# Fitting an antibody to a helix-turn-helix protein

The surface this antibody covers is a patchwork of loops and helices, where prolines and leucine offer nonpolar footholds and an aspartate lies among positively charged side chains. It belongs to an HTH cro/C1-type domain-containing protein from Actinomycetes.

The target sequence, which may be one domain of that protein: MDTTDQYTQEEIPLSPKGIGTWVRKRRQTLSITQQELATSTNVSRQAIARLEKGSPDVRLSTALDAIQALRGQGNGA

The starting antibody Fv: VH: QVQLVQSGSEVKKPGASVTVSCKASGYTFLDYSIHWVRQAPGQGLEWIGWILIVNGETNYGQKFEDRVSMTRETSISTAYMELRSLRSDDTAVYYCLTNTLESDSLHAYWGQGTLVTVSS VL: DIQMTQSPSTLSASVGDRVTITCRASQTVDDDLAWYQQKPGKAPNILIYKASSLANGVPARFSGGGSGTEFTLTISGLQPDDFATYYCQQSYESPYTFGQGTKVEIK

Heavy- and light-chain residues carry the prefixes H: and L:, and target residues have none. Numbering runs sequentially along each chain. Every structure and change in binding described here is a prediction, with nothing measured. Each design is built from, and compared with, the best so far, called the baseline.

## The P56–D57 loop and CDR-H3

Do S to Y at position H:33 and D to Y at position L:31 raise, lower or preserve binding?

Result: They lower predicted binding sharply. In the baseline, H:S33 of CDR-H1 sits against P56 and hydrogen-bonds to its backbone and to D57, while L:D31 only grazes K53. The variant cannot be placed reliably. Tyrosine may be too large for the serine's space, though the two substitutions cannot be separated.

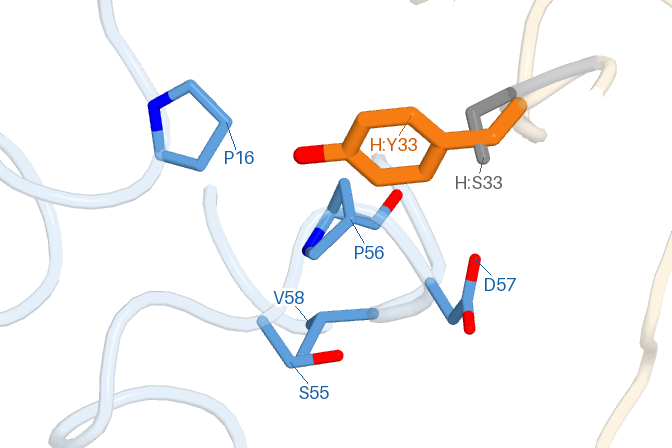
S to Y at H:33, overlaid on the baseline pose near P56 and D57, with the old side chain gray, the new one orange and target residues blue. In every panel, a dashed line is a polar contact in that particular model; the text goes by what most predictions agree on, which may be fewer bonds.

Do D to N at position H:104 and Y to W at position L:96 do anything to binding at all?

Result: Yes, they are predicted to weaken it. Beforehand, H:D104 in CDR-H3 hydrogen-bonds to S44, and L:Y96 in CDR-L3 rests on P56. Losing a charge or enlarging the ring could be responsible, but the new contacts are uncertain.

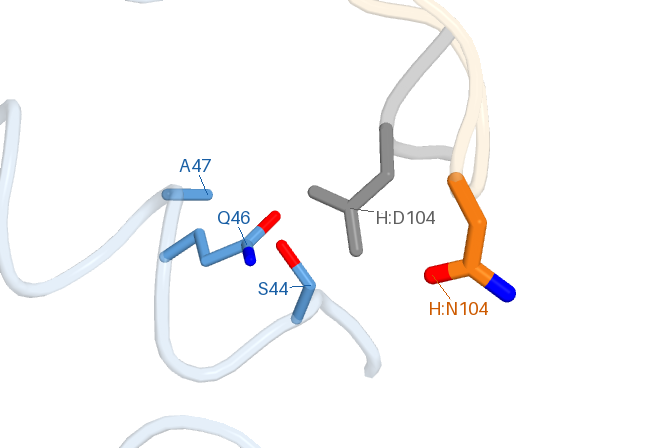
D to N at H:104, beside S44, Q46 and A47.

Do L to I at position H:101 and A to S at position H:108 favor binding or disfavor it?

Result: They favor it in the prediction, and this becomes the baseline. H:L101 lies against R50, whereas isoleucine only brushes R50 and D57. H:108 has no lasting target contact in either form, and H:E102 loses its salt bridge to R59. The contacts do not explain the gain.

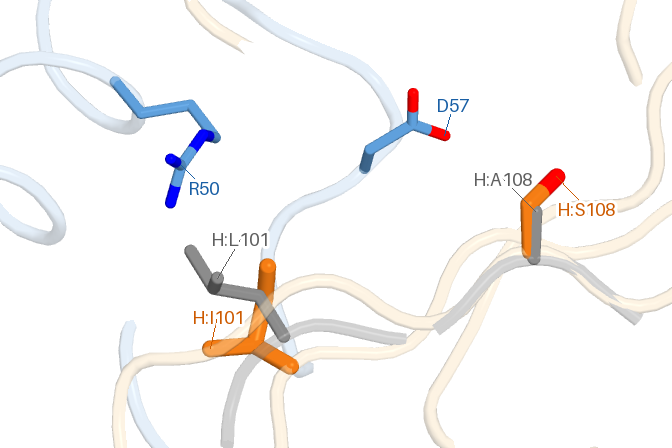
L to I at H:101 and A to S at H:108, with R50 and D57.

## The basic side chains and the proline patch

Do D to I at position H:31 and N to Y at position H:99 raise, lower or preserve binding?

Result: They lower modelled binding greatly. H:D31 lies along R59, forms a salt bridge with it and makes a backbone hydrogen bond to L60. H:N99 nestles against D57 and hydrogen-bonds to it. No dependable pose emerges, but isoleucine cannot pair with a charge, and tyrosine may crowd D57.

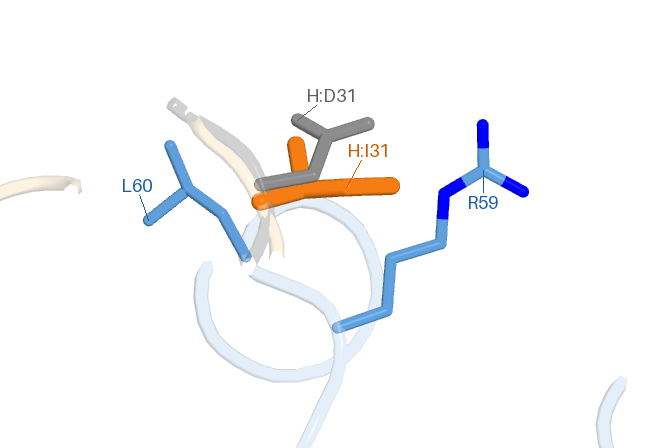
D to I at H:31, overlaid on the baseline pose beside R59 and L60.

Does D to N at both positions H:31 and L:32 do anything to binding?

Result: Yes, predicted binding is much weaker. These aspartates form salt bridges with R59 and K53, respectively. Asparagine keeps roughly their shape without the charge, which suggests that charge matters at one or both sites, although the variant's placement is unresolved.

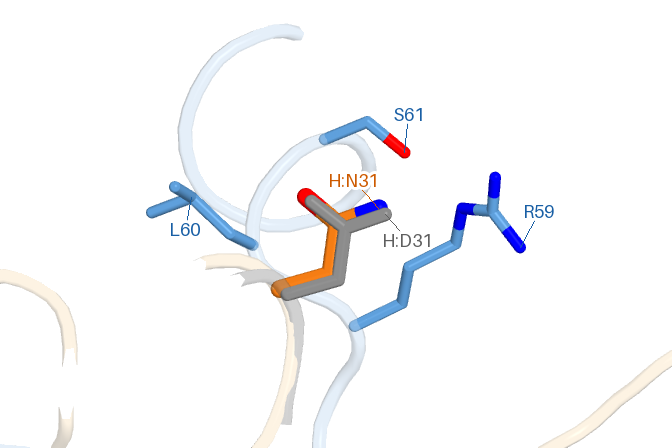
D to N at H:31, with R59, L60 and S61.

Do W to F at position H:50 and L to P at position H:52 favor binding or disfavor it?

Result: They are predicted to disfavor it strongly. In CDR-H2, H:W50 covers P16 and P56, and H:L52 also leans on P16. Proline rings fit well against broad aromatic faces. Without a reliable new pose, we can only infer that phenylalanine covers too little or that the added proline distorts the loop.

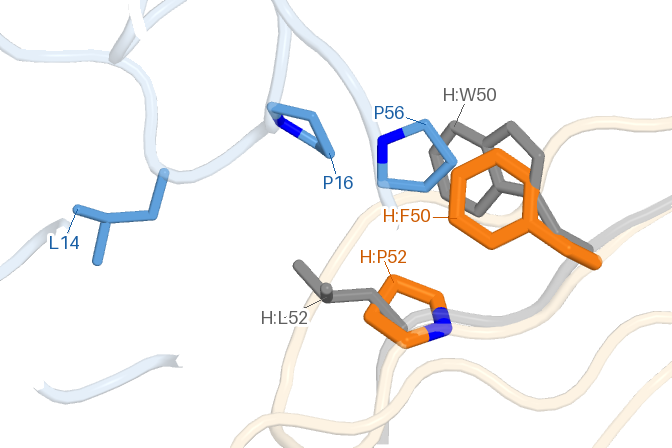
W to F at H:50 and L to P at H:52, overlaid on the baseline pose near L14, P16 and P56.

Do D to P at position H:31 and D to H at position L:32 raise, lower or preserve binding?

Result: They lower computed binding steeply. The acidic partners of R59 and K53 are removed again, and the complex is poorly defined. Histidine is mostly neutral, and proline may also disturb the backbone that hydrogen-bonds to L60.

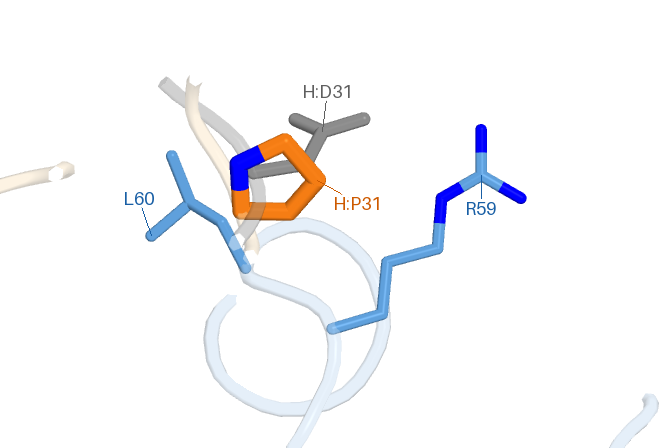
D to P at H:31, overlaid on the baseline pose beside R59 and L60.

Do W to M at position H:50 and D to S at position H:104 affect binding at all?

Result: Yes, they are expected to weaken it severely. Flexible methionine replaces the flat ring spanning P16 and P56, and a short serine replaces the acid bonded to S44. Either could cost contact, but the model is too uncertain to say which.

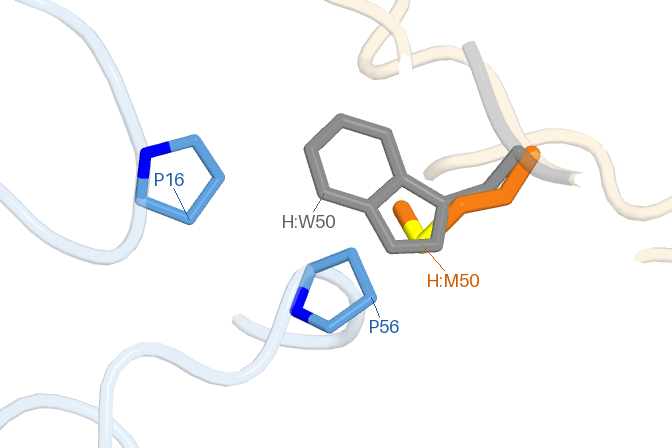
W to M at H:50, overlaid on the baseline pose with P16 and P56.

## Packing around R50, L60 and P56

Do T to I at position H:100 and I to Y at position H:101 favor binding or disfavor it?

Result: They favor predicted binding, and both join the baseline. H:Y101 settles against R50, which isoleucine only skimmed. An aromatic ring suits arginine's flat, charged group, making this a plausible source of the gain. H:100 has no persistent target contact before or after, but could contribute through loop shape. Meanwhile, L:Y96 loosens from P56.

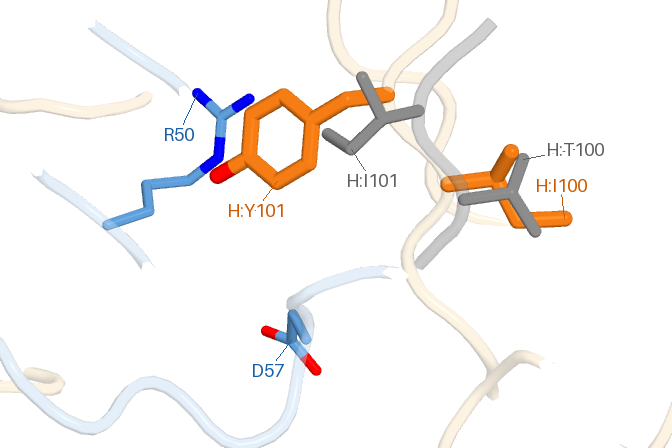
I to Y at H:101 and T to I at H:100, with R50 and D57.

Do V to T at position H:54 and Y to E at position L:96 raise, lower or preserve binding?

Result: They lower it greatly in the prediction. Threonine meets L60 as valine does, while L:E96 gives up tyrosine's faint touch on P56. H:D31 gains contact with L60, and H:S33 regains a hydrogen bond to D57, so the contacts alone explain little. Polar groups near nonpolar surfaces may be costly.

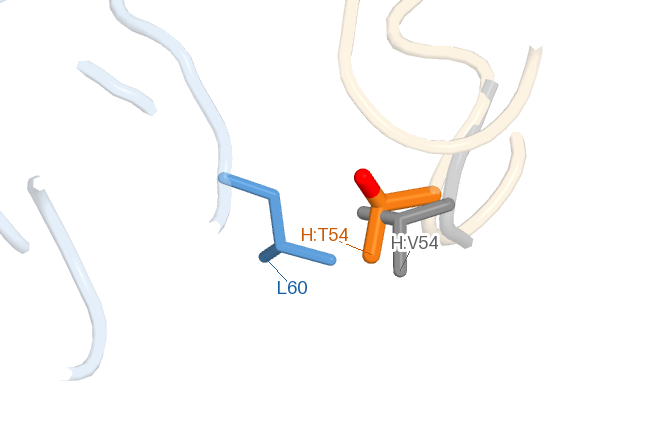
V to T at H:54, beside L60.

Do S to I at position H:33 and Y to N at position H:101 do anything to binding?

Result: Yes, modelled binding is far weaker. Isoleucine lacks the hydroxyl that bonds to the P56 backbone, and asparagine has no ring to lay against R50. Both are plausible causes, with no trustworthy pose to distinguish them.

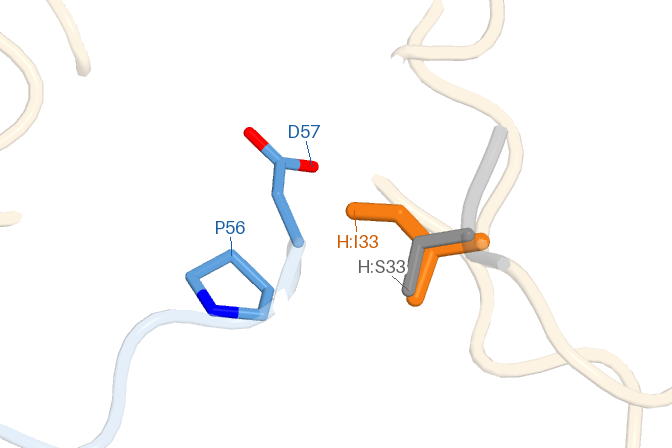
S to I at H:33, with P56 and D57.

Do S to G at position H:33 and Y to F at position L:92 favor binding or disfavor it?

Result: They strongly disfavor predicted binding. Glycine loses serine's hydrogen bond and scarcely reaches P56, while L:F92 loses a marginal contact with K17. Designs with larger and smaller residues at H:33 have now fared badly, suggesting a need for a compact hydroxyl, though each carries another substitution.

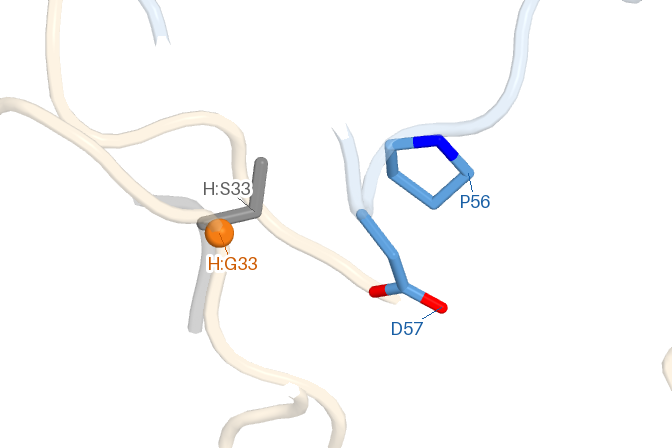
S to G at H:33, with P56 and D57.

Do H to I at position H:35 and V to Y at position H:54 raise, lower or preserve binding?

Result: They lower expected binding by a wide margin. H:H35 hydrogen-bonds to D57, which an isoleucine side chain cannot do, and tyrosine may be too bulky where H:V54 meets L60. The new arrangement is too uncertain to confirm either idea.

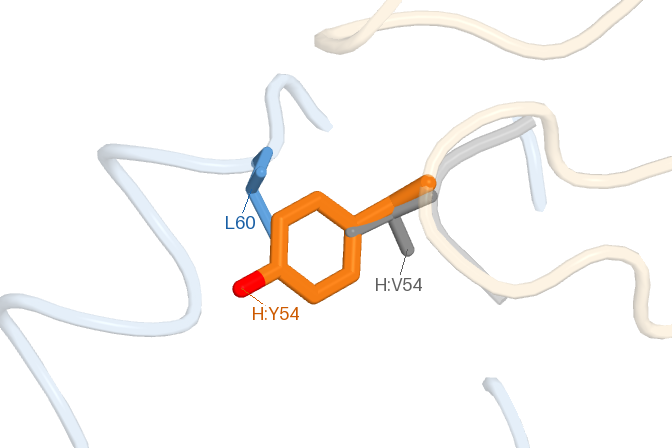
V to Y at H:54, overlaid on the baseline pose beside L60.

## The polar and charged contacts

Do E to R at position H:57 and D to E at position L:32 change binding at all?

Result: Yes, they are predicted to weaken it greatly. In the baseline, H:E57 rests against S15 and L:D32 pairs with K53. The variant has no clear placement. Reversing a charge toward a target rich in basic residues is the more drastic change, but this design alone cannot assign blame.

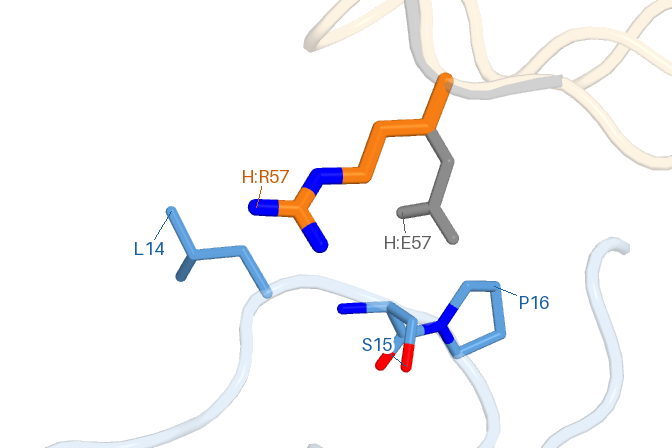
E to R at H:57, overlaid on the baseline pose near L14, S15 and P16.

Do L to V at position H:30 and D to E at position H:104 favor binding or disfavor it?

Result: Neither, it seems: predicted binding is about the same, and the baseline stays. Either residue at H:30 just grazes L60. H:D104 by now has a salt bridge to R50 as well as its hydrogen bond to S44, and glutamate trades these for simple contact with S44. L:Y96 returns to P56, while L:D31 loses a salt bridge that it makes to K53 in the baseline. The gains and losses may offset each other.

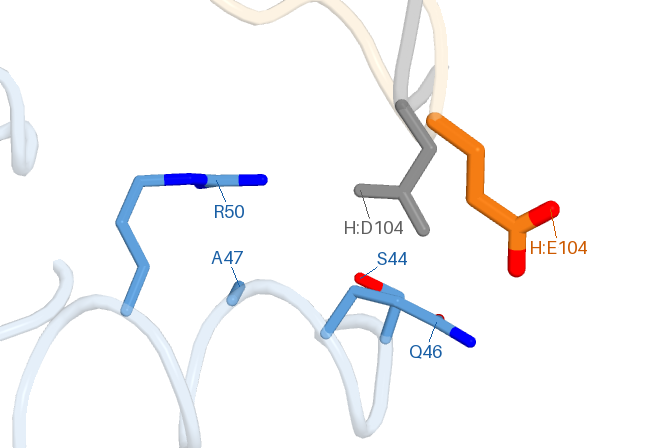
D to E at H:104, with S44, Q46, A47 and R50.

Does D to E at both positions H:31 and L:32 raise, lower or preserve binding?

Result: It raises predicted binding, and both substitutions enter the baseline. H:E31 keeps aspartate's contacts with R59 and L60, adding hydrogen bonds to the backbone of L60 and S61 and to the S61 side chain. L:E32 still pairs with K53, although L:D30 no longer does. The longer reach at H:31 is a likely, but unisolated, explanation. Since L:E32 is tolerated here, H:R57 becomes the stronger suspect in the earlier design that combined them.

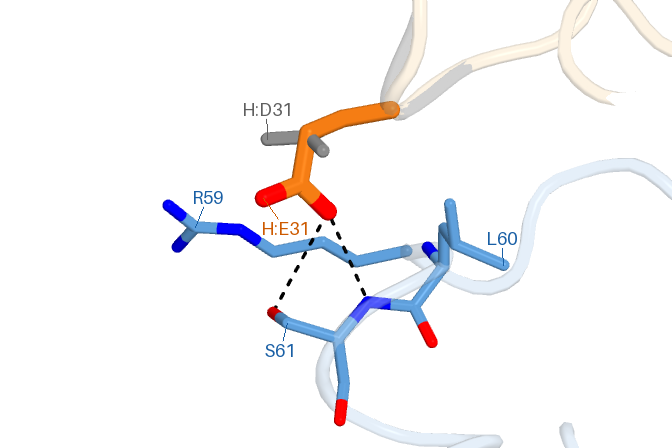
D to E at H:31, with R59, L60 and S61.

Do Y to F at position H:32 and Y to R at position H:101 do anything to binding?

Result: Yes, computed binding is much weaker. H:F32 preserves the contact with R59. H:R101 still lies against R50 and gains a backbone hydrogen bond to R59, but it brings positive charges together, so repulsion is a reasonable inference. H:E31 also exchanges a hydrogen bond to the L60 backbone for packing against that residue.

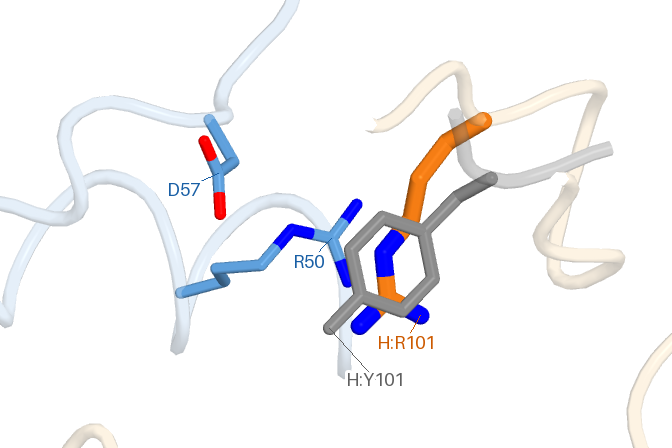
Y to R at H:101, with R50 and D57.

## The whole interface

The best design overall carries H:E31, H:I100, H:Y101, H:S108 and L:E32. It is predicted to bind far better than the starting antibody, and its interface is modelled with confidence.

Its sequence: VH: QVQLVQSGSEVKKPGASVTVSCKASGYTFLEYSIHWVRQAPGQGLEWIGWILIVNGETNYGQKFEDRVSMTRETSISTAYMELRSLRSDDTAVYYCLTNIYESDSLHSYWGQGTLVTVSS VL: DIQMTQSPSTLSASVGDRVTITCRASQTVDDELAWYQQKPGKAPNILIYKASSLANGVPARFSGGGSGTEFTLTISGLQPDDFATYYCQQSYESPYTFGQGTKVEIK

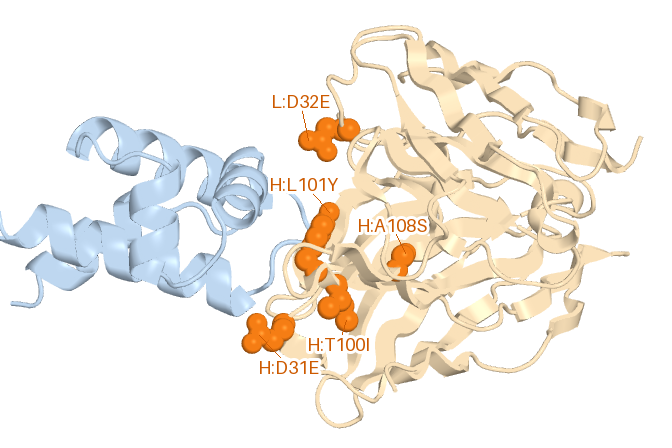
The final complex, with the target pale blue, the binder pale orange and side chains that differ from the start as orange spheres.

The predictions favor acids facing the target's basic side chains: glutamate at H:31 for R59 and neighboring L60 and S61, glutamate at L:32 for K53, and either acid at H:104 near S44 and R50. They also favor aromatic rings against the arginines, with H:Y101 on R50 and H:Y32 on R59.

Around P56 and D57, the favored designs keep the small H:S33 and the hydrogen-bonding H:H35 and H:N99. They cover the prolines with H:W50 and H:L52, and meet L60 with the compact, nonpolar H:V54.

Because substitutions come in pairs, these individual preferences remain inferences. Taken together, the predictions argue against neutralizing the acids, placing arginine at H:57 or H:101, shrinking H:W50, or resizing the polar residues that hold the P56–D57 loop.